The target is a bacterial integron cassette protein: MTLLTRGENTSIAEVTGISAIGLWLVAADREYFVPFADYPDFLQATVAQIYRVENPSPTQLYWPDLDVDIDLNALQEPERFPLVFQR

The starting binder is an antibody Fv: VH: QVQLVQSGAEVKKPGASVKVSCKASGYTFTDHIINWMRQAPGQGLEWMGWIVLQYGLTTYADKFQGRVTFTLDTSISTAYMELSRLRSDDTAVYYCARQGFLGPGSHRAFDIWGQGTLVTVSS VL: DVVMTQSPLSLPVTLGQPASISCRSSQSLMTYSGKTFLHWYLQKPGQSPQLLIYLASKRFSGVPDRFSGSGSGTDFTLKISRVEAEDVGVYYCMQSRFLPLTFGQGTKLEIK

The site has two neighboring parts. Heavy-chain loops cover target F36, A37, D38, P40, D41, L43 and Q44, a mix of nonpolar and polar residues in and around a helix. Light-chain CDR-L1 lies against target strands bearing Y62 and the acidic D67 and D69.

Residues are numbered sequentially along each chain, not by an antibody scheme. Each trial makes one swap in the incumbent, the best design so far. All structures, gains, losses and neutral effects here are computed estimates, not measurements.

## Trial 1: light-chain L99H

Does light-chain L99H leave predicted affinity intact?

Result: No, predicted affinity drops. In CDR-L3, L99 rests against target D38, whereas the histidine variant cannot be placed reliably. A polar, rigid ring may be a poor substitute for leucine's aliphatic surface.

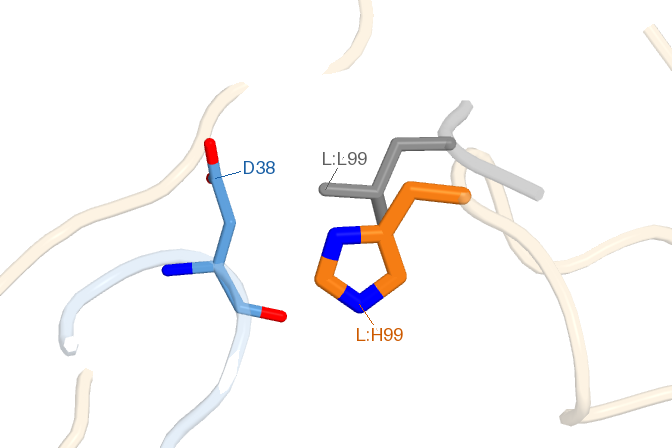
Light-chain L99H beside target D38, with the old side chain gray, the new one orange and the target blue. Only one of the repeated predictions is pictured each time, with dashes for its possible hydrogen bonds; the text follows the consensus of the predictions, so the two can differ.

## Trial 2: heavy-chain L102T

Is predicted binding gained or reduced with heavy-chain L102T?

Result: Neither; it is about unchanged. L102, in CDR-H3, lies against target Q44, while the smaller threonine only grazes target D41. The leucine contact appears to contribute little.

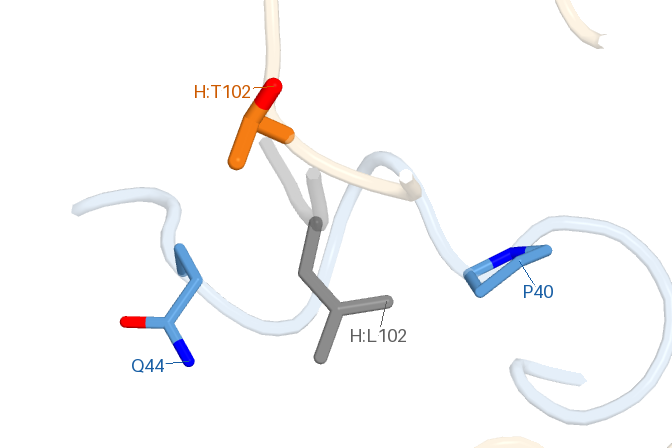
Heavy-chain L102T with target P40 and Q44.

## Trial 3: heavy-chain L102F

Is heavy-chain L102F bad news for predicted binding?

Result: No, it is neither good nor bad. Phenylalanine keeps leucine's contact with target Q44 and extends to P40 and L43. The wider contact brings no clear benefit, so the incumbent keeps leucine.

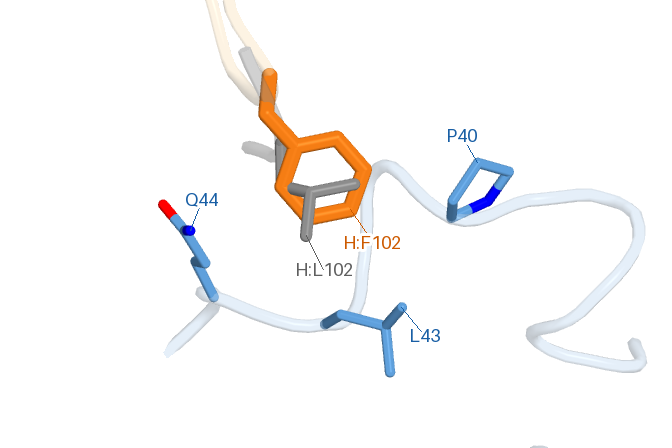
Heavy-chain L102F with target P40, L43 and Q44.

## Trial 4: heavy-chain V52M

Should heavy-chain V52M be considered a downgrade from the incumbent?

Result: Yes, a predicted downgrade. V52, in CDR-H2, sits against the ring of target P40, and with methionine the modelled arrangement is uncertain. Both side chains are nonpolar, so the trouble may be methionine's longer, unbranched shape.

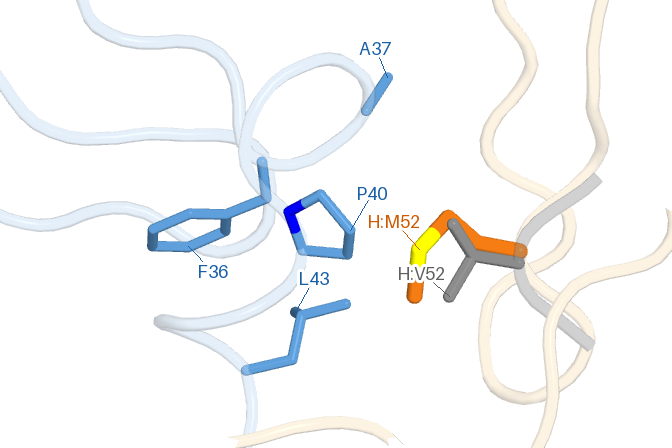
Heavy-chain V52M with target F36, A37, P40 and L43.

## Trial 5: heavy-chain L102M

Does heavy-chain L102M leave computed affinity intact?

Result: Yes, computed affinity is essentially intact. Leucine's contact with target Q44 gives way to glancing contacts with P40, L43 and Q44. With threonine, phenylalanine and methionine all about level, this position looks permissive. Leucine stays.

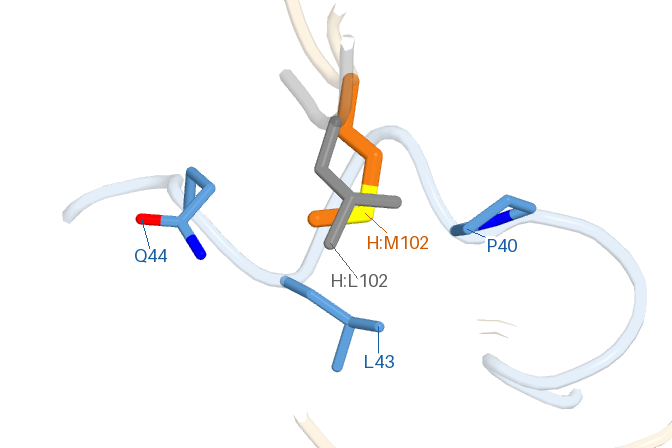
Heavy-chain L102M with target P40, L43 and Q44.

## Trial 6: light-chain S33F

Is modelled binding gained or reduced with light-chain S33F?

Result: Reduced. In CDR-L1, S33 nestles against target Y62 and hydrogen-bonds to target D67. The variant has no dependable structure, but phenylalanine lacks the hydroxyl for that bond and may be too bulky for the space.

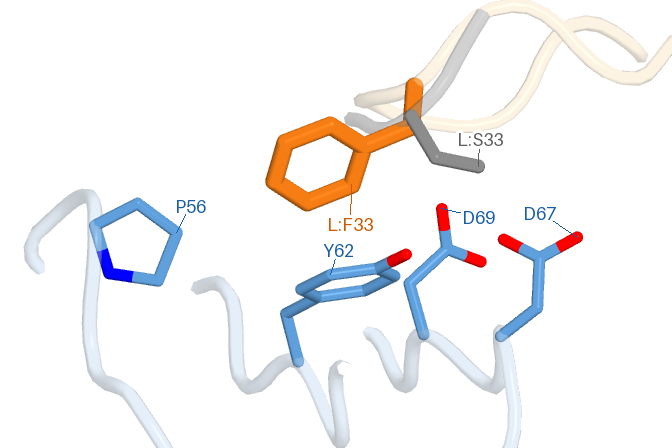
Light-chain S33F with target P56, Y62, D67 and D69.

## Trial 7: light-chain L99F

Is light-chain L99F bad news for predicted binding?

Result: Yes, very bad news. Leucine's fit against target D38 is replaced by an arrangement too uncertain to interpret. Since both histidine and the nonpolar phenylalanine fall short, ring shape or bulk is a likelier common cause than polarity.

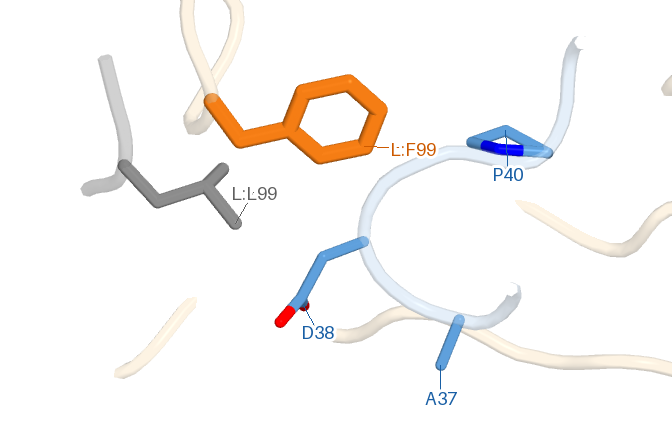
Light-chain L99F with target A37, D38 and P40.

## Trial 8: light-chain S33W

Does light-chain S33W count as a downgrade from the incumbent?

Result: Yes, it is computed to be a downgrade. Serine reaches both target Y62 and D67, while tryptophan's contacts cannot be assigned. As with phenylalanine, a large ring probably cannot reproduce the close approach of a small polar group.

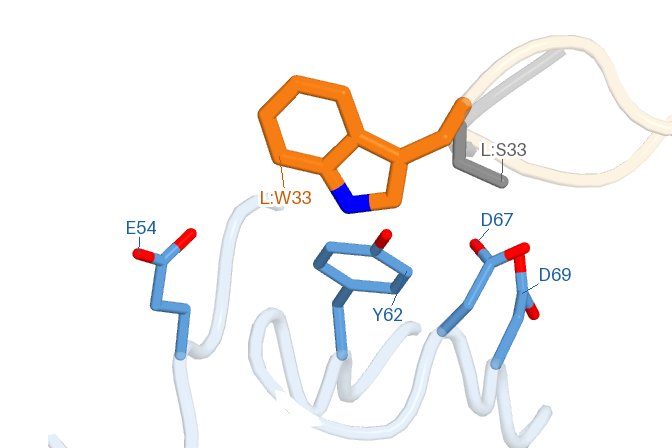
Light-chain S33W with target E54, Y62, D67 and D69.

## Trial 9: heavy-chain Q54L

Does heavy-chain Q54L preserve predicted affinity?

Result: Yes, predicted affinity is about the same. Q54, in CDR-H2, hydrogen-bonds to target Q44; leucine loses that bond and merely brushes target L43 and Q44. The bond may be worth little because water can satisfy the same groups. Glutamine stays.

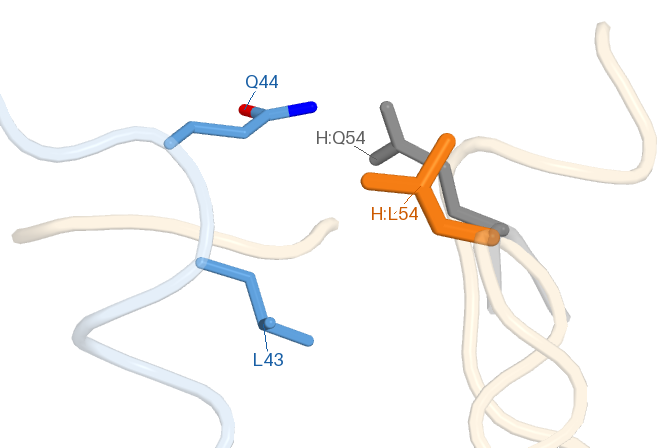
Heavy-chain Q54L with target L43 and Q44.

## Trial 10: heavy-chain R108E

Is expected binding gained or reduced with heavy-chain R108E?

Result: Reduced. R108, in CDR-H3, forms a salt bridge with target D41. The variant's geometry is unresolved, but reversing the charge removes that pairing and probably sets two acids repelling each other.

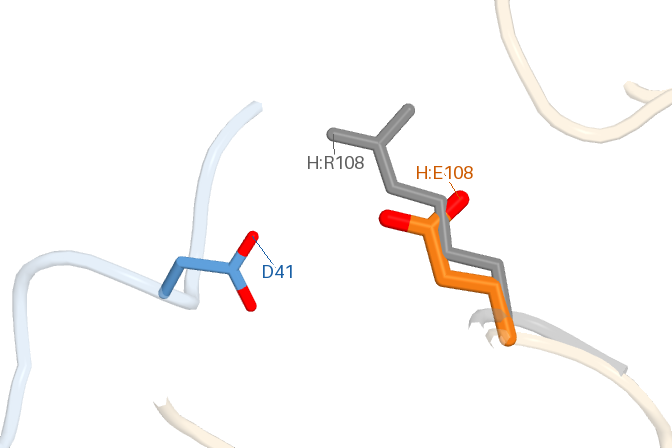
Heavy-chain R108E with target D41.

## Trial 11: heavy-chain V52I

Is heavy-chain V52I bad news for predicted binding?

Result: No, it is good news, and the variant becomes the incumbent. Valine meets target P40 alone, while isoleucine also reaches A37 and L43. One extra carbon on a similarly branched side chain seems to fill this nonpolar patch in a way that flexible methionine does not.

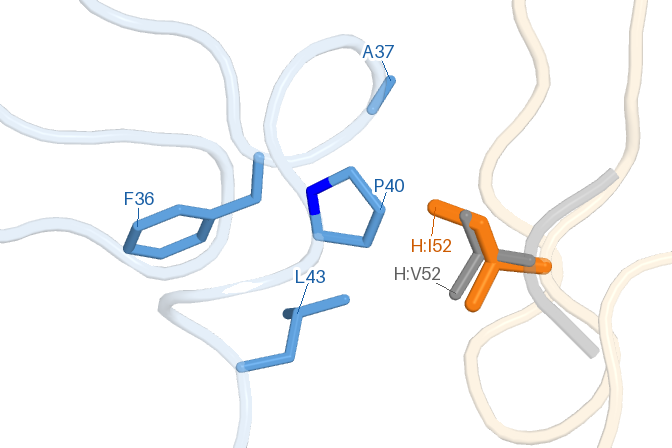
Heavy-chain V52I with target F36, A37, P40 and L43.

## Trial 12: light-chain K35P

Should light-chain K35P be considered a downgrade from the incumbent?

Result: Yes, a large predicted downgrade. K35, in CDR-L1, makes a salt bridge with target D67, and the proline variant yields no trustworthy placement. Proline removes the charge and constrains the backbone, so it may also disturb neighboring light-chain Y32 and S33.

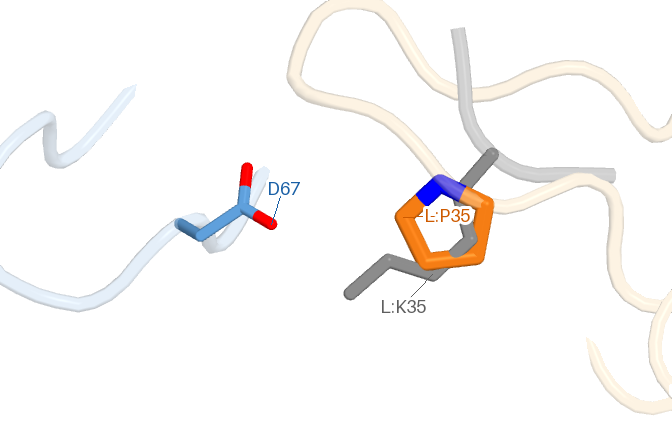
Light-chain K35P, overlaid on the earlier design's pose, with target D67.

## Trial 13: light-chain S33R

Does light-chain S33R leave modelled affinity intact?

Result: No, modelled affinity drops sharply. Serine engages target Y62 and D67, and where arginine would settle is unclear. A positive charge might seem suited to this acidic surface, but all three larger replacements fare worse, suggesting that space is the constraint.

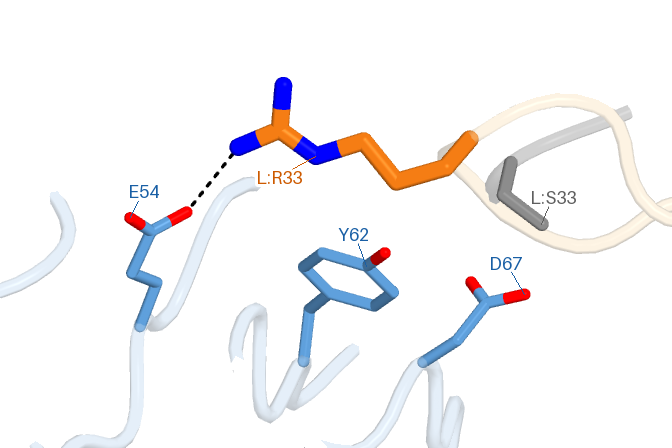
Light-chain S33R with target E54, Y62 and D67.

## Trial 14: light-chain R97Y

Is predicted binding gained or reduced with light-chain R97Y?

Result: Gained, and the swap joins heavy-chain V52I in the incumbent. R97, in CDR-L3, forms a salt bridge with target D69. Tyrosine gives that up, lies against target D69 and D71, and hydrogen-bonds to the D71 backbone.

Nearby contacts shift too. Light-chain S33 trades its hydrogen bond to target D67 for bonds to D69, including one from its own backbone, and light-chain K35 gains a bond to the backbone of target D67. The benefit may come from the tyrosine itself, the rearranged network, or both.

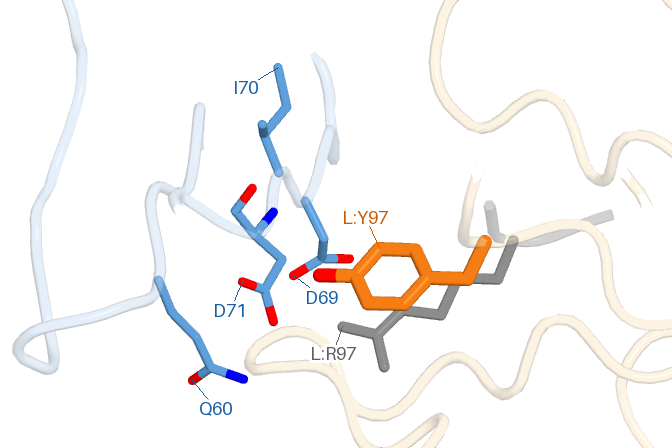
Light-chain R97Y with target Q60, D69, I70 and D71.

## Trial 15: light-chain F37Y

Is light-chain F37Y bad news for computed binding?

Result: No, it is good news, and the swap is carried forward. This CDR-L1 residue only skims target D69, both before and after. Tyrosine adds a hydroxyl near an acidic surface, but the contacts do not explain the gain.

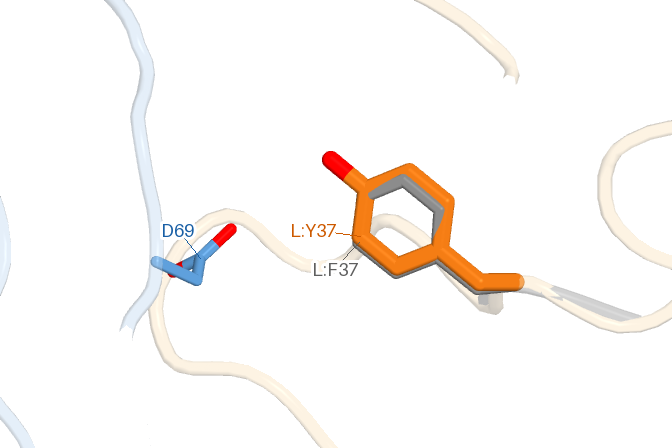
Light-chain F37Y with target D69.

## The resulting design

The best design of the series carries heavy-chain V52I + light-chain R97Y + light-chain F37Y. It is predicted to bind far better than the start, and its interface is modelled with confidence.

Its sequence is: VH: QVQLVQSGAEVKKPGASVKVSCKASGYTFTDHIINWMRQAPGQGLEWMGWIILQYGLTTYADKFQGRVTFTLDTSISTAYMELSRLRSDDTAVYYCARQGFLGPGSHRAFDIWGQGTLVTVSS VL: DVVMTQSPLSLPVTLGQPASISCRSSQSLMTYSGKTYLHWYLQKPGQSPQLLIYLASKRFSGVPDRFSGSGSGTDFTLKISRVEAEDVGVYYCMQSYFLPLTFGQGTKLEIK

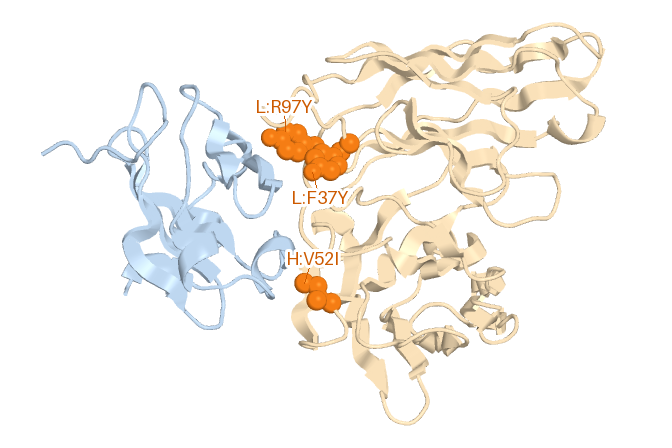
The whole final complex, with the target pale blue, the binder pale orange and the side chains that differ from the start as orange spheres.

## What this target wants

Around target A37, P40 and L43, the predictions favor closely fitted nonpolar side chains, with isoleucine the best of those tried at heavy-chain 52. Heavy-chain I33, W50, Y55, L57 and T59 supply surrounding contacts and hydrogen bonds, though no swap tests them. The adjacent acids are best met by a positive heavy-chain R108 at target D41 and an aliphatic light-chain L99 at target D38. Heavy-chain 54 and 102 tolerate the swaps tried without gaining from them.

Along the target's acidic strands, the predictions favor a small hydrogen-bonding serine at light-chain 33, lysine at light-chain 35 to pair with target D67 and D69, and tyrosines at light-chain 37 and 97. An acidic surface does not call for positive charge everywhere: tyrosine outranks arginine at light-chain 97, as serine does at light-chain 33.

The predictions argue against bulky residues at light-chain 33, rings at light-chain 99, proline at light-chain 35, methionine at heavy-chain 52 and a negative charge at heavy-chain 108.